The target is an HTH merR-type domain-containing protein from Pseudomonadota, and the sequence shown may be just one domain of it. The binder is an antibody Fv.

Target sequence: MPKIVDGKEFYLAHEVAKVAGISKQTLLRWITEKRVKDAAKRDRNGWRLFTEPEVEAISRFAQDGA

Starting design: VH: QVQLQESGPGLVKPSETLSLTCTVSGGSISSRLRFWGWIRQPPGKGLEWIGSIRPSGSANYNPSLKSRVTISVDTSKNQFSLKMNSMTAADTAVYYCARGDLGRDEDSGRPYMMPSDYWGQGTLVTVSS VL: QSALTQPPSVSGAPGQRVAISCTGSSADVGGLTDIHWYQQLPRTAPKLLIYGNEYRASGVPDRFSGSQSGTSASLVITGLQPEDEADYFCQSYDLRSREIVFGTGTKVTVL

Co-folded model of the target and the binder:
């Protein structure tokens, strides 16, 4: 479930992984390998804050047989 | 902020068809990351899922209700709807529309509706002669 | 088929800890996804508290926590407050039957 930050919805990495049907470890590996774009924004604790377009792109990549 | 609002009749006669509409504001019903669901709650009782639909029109229904339920989406109006045929007194309940997120099972890749994070306020539908 | 059983009621005094169980049948264990929790105040829509077994929804206080072990999940409320008096429902999804499954519901009473 996305969280609201400054009136906008953001997804945490574990939520993105769930949407894409992959483990969080796989998502982080794809980011490290630059197969998908990293989140542009992070929270105060350094956690990735993914926007809906970013989540949609990652989900699409996973479905296309990443 | 995304908001959902149910609309439709509060009174339905036995054997008639219930028709409810959920209007979504503050967000697009067409987002591929969403499911849109209908849940009902008889007075003083638990929650019962009726069905869910993706923006594509792909729907899943509670098997006990499937024979008389249709859920549809109208992207041009940013709405989704519920039709339930052959209403009886047992169908008297508060009806909720809700948004959920797309989830996928890691092993099978099967999509499913993750928890409803936005609910309408609910509308009481009474089935009475 | 799929069923999530909860105790009908639990109670506690202000400041105390209460726990609510949510148990799937052994026949359902392999088909159910994560457990989610809702709070329903009188005459209002359910409100998401916990999703994905353990994650708090936005705005939910730290005194609410969730966990899952085996066939069972638990919602714990520490530091119980009068406003926590409500009905609580767990929810999961059965991948085999393609159904959203709600728990039987638990009334929390604050003494």
């Amino acid at each position: 479930m996305p969280k609201i930050v400054d009136g906008k919805e953001f997804y945490l990495a574990h939520e993105v992984a769930k949407v894409a049907g992959i483990s969080k470890q796989t998502l982080l590996r794809w980011i490290t390998e630059k197969r998908v774009k990293d989140a542009a924004k992070r929270d105060r604790n350094g956690w990735r804050l993914f926007t809906e377009p970013e989540v949609e792109a990652i989900s699409r990549f996973a479905q296309d047989g990443a | 902020q995304v908001q959902l609002q149910e609309s439709g009749p509060g009174l339905v006669k036995p054997s008639e068809t219930l028709s409810l509409t959920c209007t979504v504001s503050g967000g697009s019903i067409s987002s591929r990351l969403r499911f849109w669901g209908w849940i009902r709650q008889p007075p003083g009782k638990g929650l019962e899922w009726i069905g869910s639909i993706r923006p594509s029109g792909s729907a899943n229904y509670n098997p006990s209700l499937k024979s008389r339920v249709t859920i549809s989406v109208d992207t041009s109006k940013n709405q989704f709807s519920l039709k339930m045929n052959s209403m009886t007194a047992a169908d008297t309940a508060v009806y909720y529309c809700a948004r959920g997120d797309l989830g996928r099972d890691e092993d099978s890749g099967r999509p499913y509706m993750m928890p409803s994070d936005y609910w309408g306020q609910g509308t009481l539908v009474t089935v009475s002669s | 088929q799929s069923a999530l059983t909860q105790p009908p009621s639990v109670s506690g005094a202000p400041g105390q800890r209460v726990a609510i169980s949510c148990t799937g049948s052994s026949a359902d264990v392999g088909g159910l996804t994560d457990i989610h929790w809702y709070q329903q105040l009188p005459r209002t829509a359910p409100k998401l508290l916990i999703y994905g077994n353990e994650y708090r929804a936005s705005g939910v206080p730290d005194r609410f926590s969730g966990s899952q072990s085996g066939t069972s999940a638990s919602l714990v409320i520490t530091g119980l407050q009068p406003e926590d008096e409500a009905d609580y429902f767990c929810q999961s999804y059965d991948l085999r039957s393609r159904e959203i499954v709600f728990g039987t519901g638990t009334k929390v009473t604050v003494l």

The site takes in the target's N-terminus, the strand carrying E9, a helix and loop from H14 to S23, and a helical surface from E52 to Q63. Numbering runs sequentially along each chain, rather than following an antibody scheme. All structures and binding effects here are inferred by computation, not observed.

## Heavy-chain E106I + D117E

In CDR-H3, heavy-chain E106 lies against target G21, I22 and S23, and heavy-chain D117 against target M1. Is E106I + D117E predicted to weaken or strengthen the grip?

Strengthen it, and this variant becomes the working design. Both new side chains keep the same partners. Isoleucine may suit the uncharged loop better than glutamate, though neither substitution is tested alone.

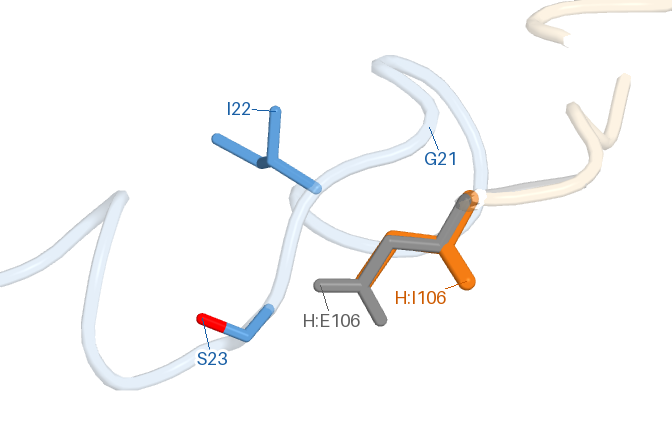
Heavy-chain E106I beside target G21, I22 and S23, with the old side chain gray, the new one orange and target residues blue. In every panel, a dashed line is a polar contact in that particular model; only those that persist from model to model count as bonds in the text.

## Heavy-chain L33Y + D101N

Heavy-chain L33, in CDR-H1, nestles among target Y11, E52, V55 and E56, while heavy-chain D101 grazes target M1 and P2. Is L33Y + D101N a predicted improvement?

No, it is a step backward. The tyrosine reaches target V19 and hydrogen-bonds to the E56 backbone but leaves Y11 and E52, and the asparagine only brushes P2. Heavy-chain R32 gains a salt bridge to target E56, while heavy-chain R104 loses target Q63. The larger ring may shift the fit.

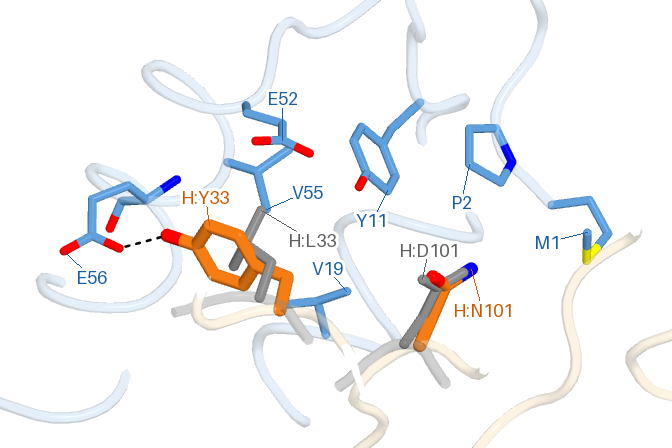
Heavy-chain L33Y + D101N with target M1, P2, Y11, V19, E52, V55 and E56.

## Heavy-chain S31K + light-chain Y51L

Heavy-chain S31 hydrogen-bonds to target E52. Light-chain Y51, a framework residue, rests on target M1, H14 and E15 and hydrogen-bonds to E15. Weaker or stronger in the model: the binder with S31K + Y51L?

Much weaker, with no reliable placement on the target. Lysine may be too long to replace serine, or leucine may poorly replace the ring and its hydroxyl.

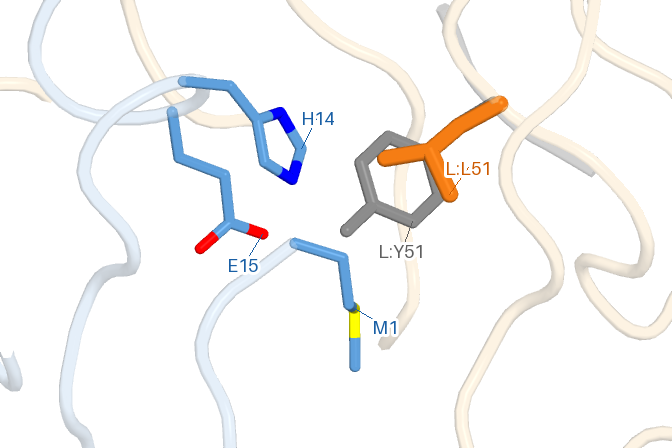
Light-chain Y51L laid onto the earlier pose, beside target M1, H14 and E15.

## Heavy-chain R34L + light-chain S97T

Heavy-chain R34 forms salt bridges with target E9 and E52 and a hydrogen bond with Y11. Light-chain S97 has no lasting contact. With R34L + S97T, would the modelled complex be more or less stable?

Far less stable, and no dependable pose emerges. The likelier cause is leucine, which cannot pair with the target's glutamates.

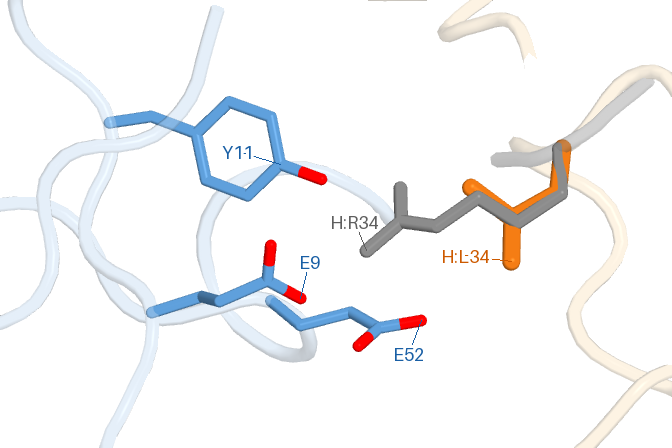
Heavy-chain R34L laid onto the earlier pose, beside target E9, Y11 and E52.

## Heavy-chain G103S + light-chain D34N

Heavy-chain G103 skims target K18 and V19, and light-chain D34 forms a salt bridge with that same lysine. Does G103S + D34N bring stronger predicted binding?

No, binding weakens sharply, and the binder's position becomes uncertain. Asparagine removes the charge that complements target K18, and serine may restrict a loop that needs glycine's flexibility.

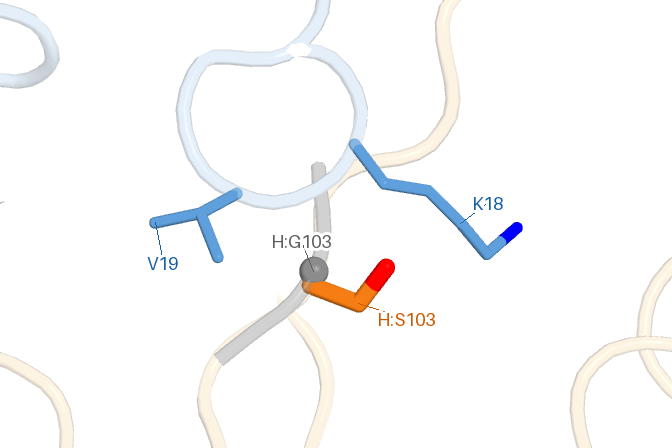
Heavy-chain G103S near target K18 and V19.

## Heavy-chain S31T + Y112H

Heavy-chain S31 hydrogen-bonds to target E52, while heavy-chain Y112 hardly reaches target K18. True or false: S31T + Y112H changes predicted binding very little.

False; it deteriorates greatly, leaving no trustworthy pose. Threonine keeps a hydroxyl and the tyrosine contributes little directly, so the contacts do not explain the loss.

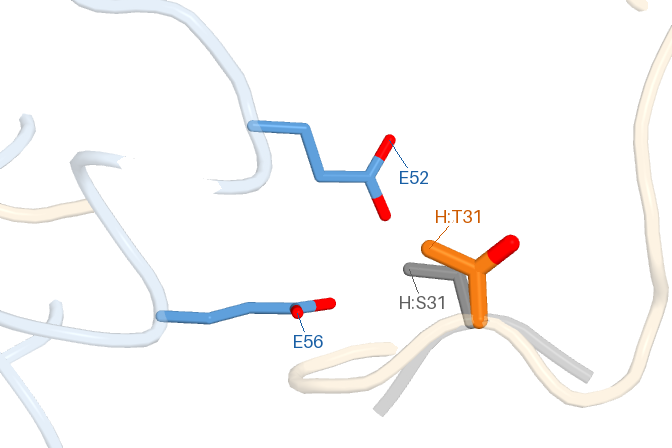
Heavy-chain S31T laid onto the earlier pose, near target E52 and E56.

## Heavy-chain L102R + I106V

Heavy-chain L102 sits against target V19, and heavy-chain I106 spans target G21 to S23. Does L102R + I106V weaken or strengthen the computed grip?

It weakens it greatly. Arginine only grazes target V19 and Q63, valine falls short of S23, and heavy-chain R104 loses its hydrogen bond to Q63. Poorer packing along CDR-H3 is a plausible cause.

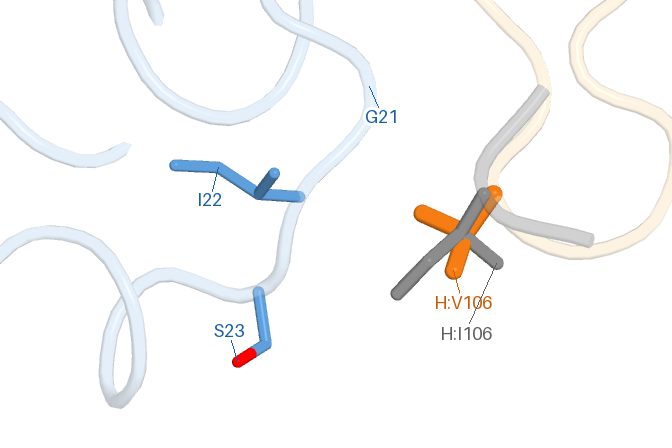
Heavy-chain I106V beside target G21, I22 and S23.

## Heavy-chain R32S + G109R

Heavy-chain R32 makes only glancing contact with target E56, and heavy-chain G109 has no steady partner. Is R32S + G109R expected to improve on the working design?

Yes, and both substitutions are carried forward. Serine hydrogen-bonds to target E56. The new arginine lies against target G21 and hydrogen-bonds to the backbone of G21 and A62, presumably offering donors to exposed carbonyls. These gains seem to outweigh the loss of heavy-chain R104's hydrogen bond to target Q63.

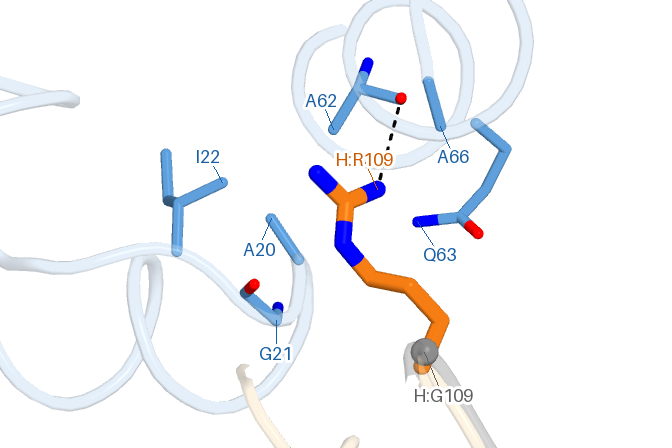
Heavy-chain G109R with target A20, G21, I22, A62, Q63 and A66.

## Heavy-chain G103E + R109L

Heavy-chain G103 lies just within reach of target K18 and V19, and heavy-chain R109 binds the target backbone at G21 and A62. Weaker or stronger, by prediction: G103E + R109L?

Much weaker, without a convincing pose. Leucine's side chain cannot hydrogen-bond, but the earlier design docks with glycine there. That casts more suspicion on replacing G103, which may have little room to grow.

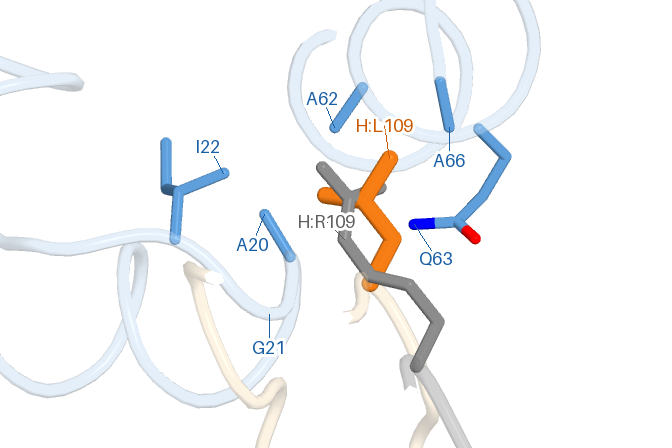
Heavy-chain R109L laid onto the earlier pose, with target A20, G21, I22, A62, Q63 and A66.

## Heavy-chain R34K + light-chain Y51F

Heavy-chain R34 links target E9, Y11 and E52, while light-chain Y51 covers target M1, H14 and E15. Would R34K + Y51F make the predicted complex more or less stable?

Less stable. Lysine holds target E9 and Y11 but loses E52, probably because its compact charged tip cannot span what arginine does. Phenylalanine loses the hydrogen bond to target E15 and the contact with H14.

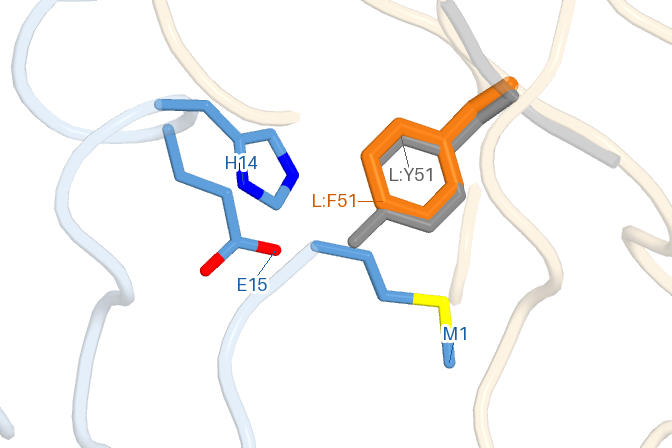
Light-chain Y51F beside target M1, H14 and E15.

## Heavy-chain L33F + R34N

Heavy-chain L33 fits among target Y11, E52, V55 and E56, next to heavy-chain R34 and its salt bridges. Does L33F + R34N give stronger computed binding?

No, binding falls steeply and no clear pose is found. Asparagine is too short and uncharged to stand in for arginine, and the phenylalanine ring may add crowding.

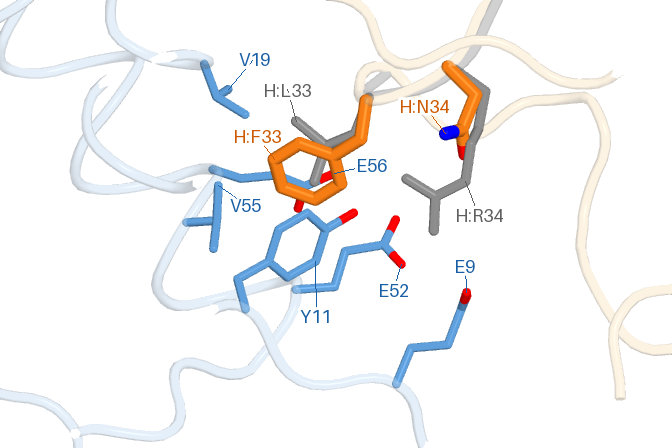
Heavy-chain L33F + R34N laid onto the earlier pose, with target E9, Y11, V19, E52, V55 and E56.

## Heavy-chain R34S + I106G

Heavy-chain R34 pairs with target E9 and E52, and heavy-chain I106 lines the target's G21 to S23 loop. True or false: R34S + I106G leaves modelled binding nearly unchanged.

False; it worsens drastically, and the binder cannot be placed with confidence. The variant likely gives up both charge pairing and loop packing.

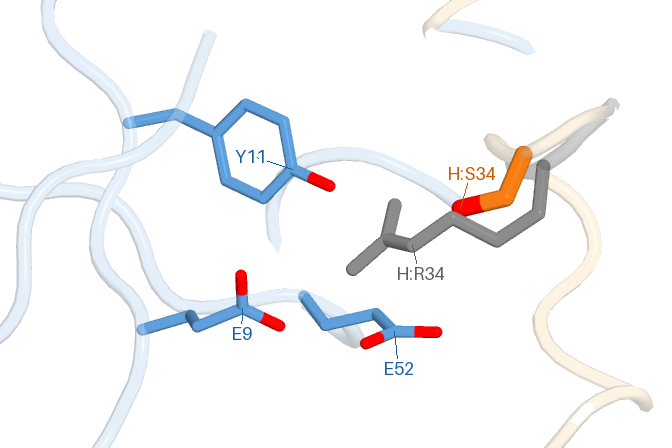
Heavy-chain R34S laid onto the earlier pose, beside target E9, Y11 and E52.

## Heavy-chain S116E + light-chain Y55F

Heavy-chain S116 brushes target M1, and light-chain Y55, in CDR-L2, leans on target H14. Is S116E + Y55F expected to weaken or strengthen the grip?

Weaken it, by a wide margin. Phenylalanine still meets target H14, while glutamate finds no steady partner. Heavy-chain L102 and R109 lose target V19 and A62 respectively, hinting at a shifted CDR-H3, but the size of the drop is unexplained.

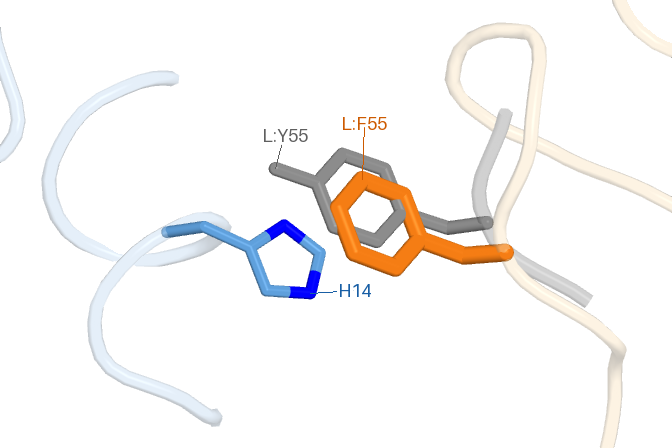
Light-chain Y55F beside target H14.

## Heavy-chain E117A + light-chain S58N

Heavy-chain E117 rests against target M1, and light-chain S58 scarcely meets target K3. Is E117A + S58N a predicted improvement?

No, it is on par, and the working design stays. Alanine still touches target M1, and asparagine hydrogen-bonds to the P2 backbone. Heavy-chain Y118 gains a hydrogen bond to target E9 as heavy-chain R109 loses its bond to target A62, so gains and losses may cancel.

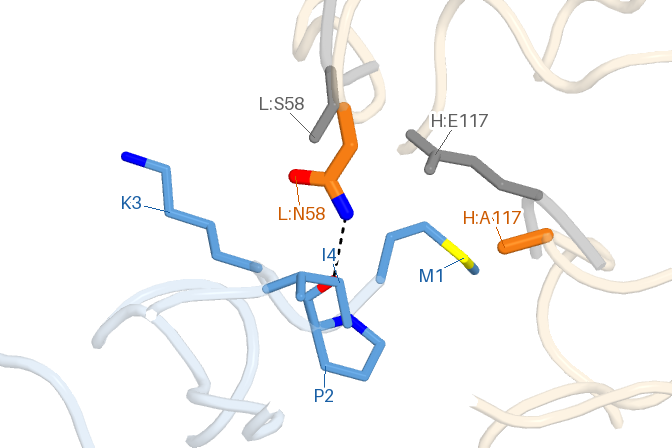
Light-chain S58N and heavy-chain E117A with target M1, P2, K3 and I4.

## Heavy-chain D101L + P115E

Heavy-chain D101 and P115 both graze target M1, and D101 also skims target P2. Weaker or stronger in the model: the binder with D101L + P115E?

Much stronger, making this the working design. Leucine settles against target Y11 and V19, and glutamate hydrogen-bonds to the M1 backbone despite lying near the like-charged E15. Heavy-chain R34 and E117 gain contacts with target Y11, although heavy-chain L102 leaves target V19. Covering this hydrophobic patch plausibly helps, but the credit cannot be divided.

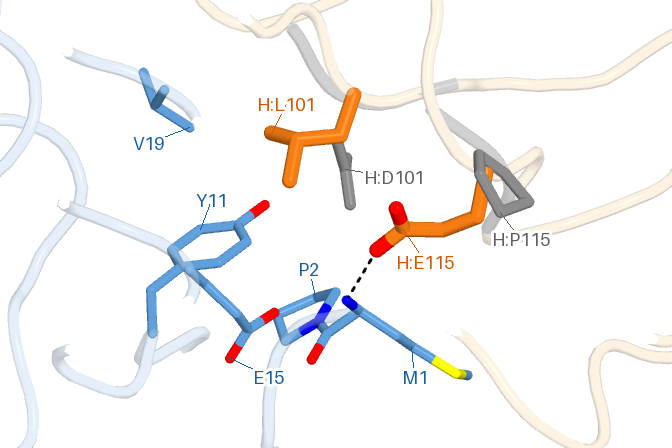
Heavy-chain D101L + P115E with target M1, P2, Y11, E15 and V19.

## Heavy-chain I106R + R109Q

Heavy-chain I106 lies along target G21 to S23, and heavy-chain R109 now rests on target G21 and hydrogen-bonds to the A20 and G21 backbone. Would I106R + R109Q make the computed complex more or less stable?

About equally stable, so it is not adopted. Arginine covers the same residues as isoleucine, and glutamine keeps the bond to target G21. Reach may matter more than charge here.

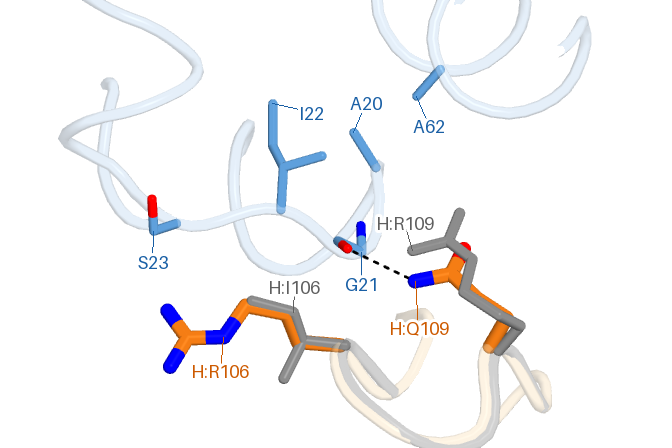
Heavy-chain I106R + R109Q with target A20, G21, I22, S23 and A62.

## Heavy-chain E117R + light-chain S58K

Heavy-chain E117 contacts target M1 and P2 and hydrogen-bonds to Y11, while light-chain S58 grazes target P2 and K3. Does E117R + S58K bring stronger predicted binding?

No, binding weakens greatly. Both new side chains make only marginal contact. Heavy-chain R34 and L101 lose their packing against target Y11, and heavy-chain E115 loses its bond to target M1. Despite some new contacts elsewhere, long positive side chains seem to unsettle the fit around the target's N-terminus.

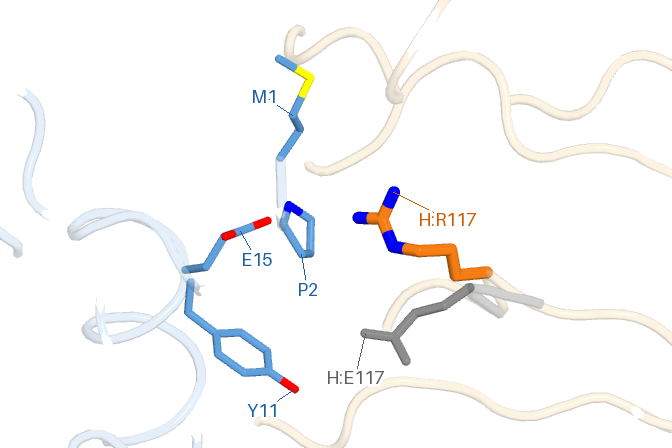
Heavy-chain E117R with target M1, P2, Y11 and E15.

## The resulting design

The best design overall carries heavy-chain R32S + D101L + E106I + G109R + P115E + D117E, with the light chain unchanged. Its predicted binding is far better than at the start, and its interface is modelled with confidence.

Final design: VH: QVQLQESGPGLVKPSETLSLTCTVSGGSISSSLRFWGWIRQPPGKGLEWIGSIRPSGSANYNPSLKSRVTISVDTSKNQFSLKMNSMTAADTAVYYCARGLLGRDIDSRRPYMMESEYWGQGTLVTVSS VL: QSALTQPPSVSGAPGQRVAISCTGSSADVGGLTDIHWYQQLPRTAPKLLIYGNEYRASGVPDRFSGSQSGTSASLVITGLQPEDEADYFCQSYDLRSREIVFGTGTKVTVL

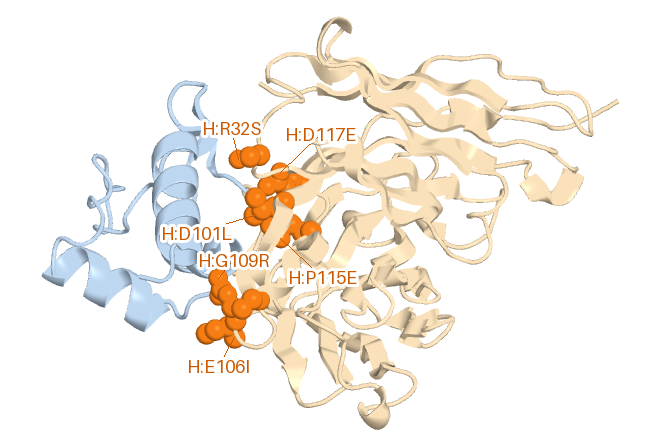
The final complex, with the target pale blue, the binder pale orange and side chains that differ from the start as orange spheres.

## What does this target want from a binder?

The predictions favor arginine at heavy-chain 34, spanning target E9 and E52; every variant replacing it does worse. Around it, they favor serines at heavy-chain 31 and 32 for target E52 and E56, and leucine at 33. Heavy-chain R99 also pairs with target E9, and the heavy-chain R104 backbone bonds to that of target K18, though neither position is varied.

In CDR-H3, they favor leucine at 101 over target Y11 and V19, glutamates at 115 and 117 near the target's N-terminus, a side chain at 106 that reaches target S23, and a hydrogen-bond donor at 109 for the target backbone. On the light chain, they favor keeping D34 opposite target K18, and Y51 and Y55 against target H14.

The changes to avoid appear to be aromatic rings at heavy-chain 33, replacing heavy-chain G103, shortening heavy-chain 106, and adding positive charge near the target's N-terminus or V19. Since every variant pairs substitutions, each single-position preference remains an inference.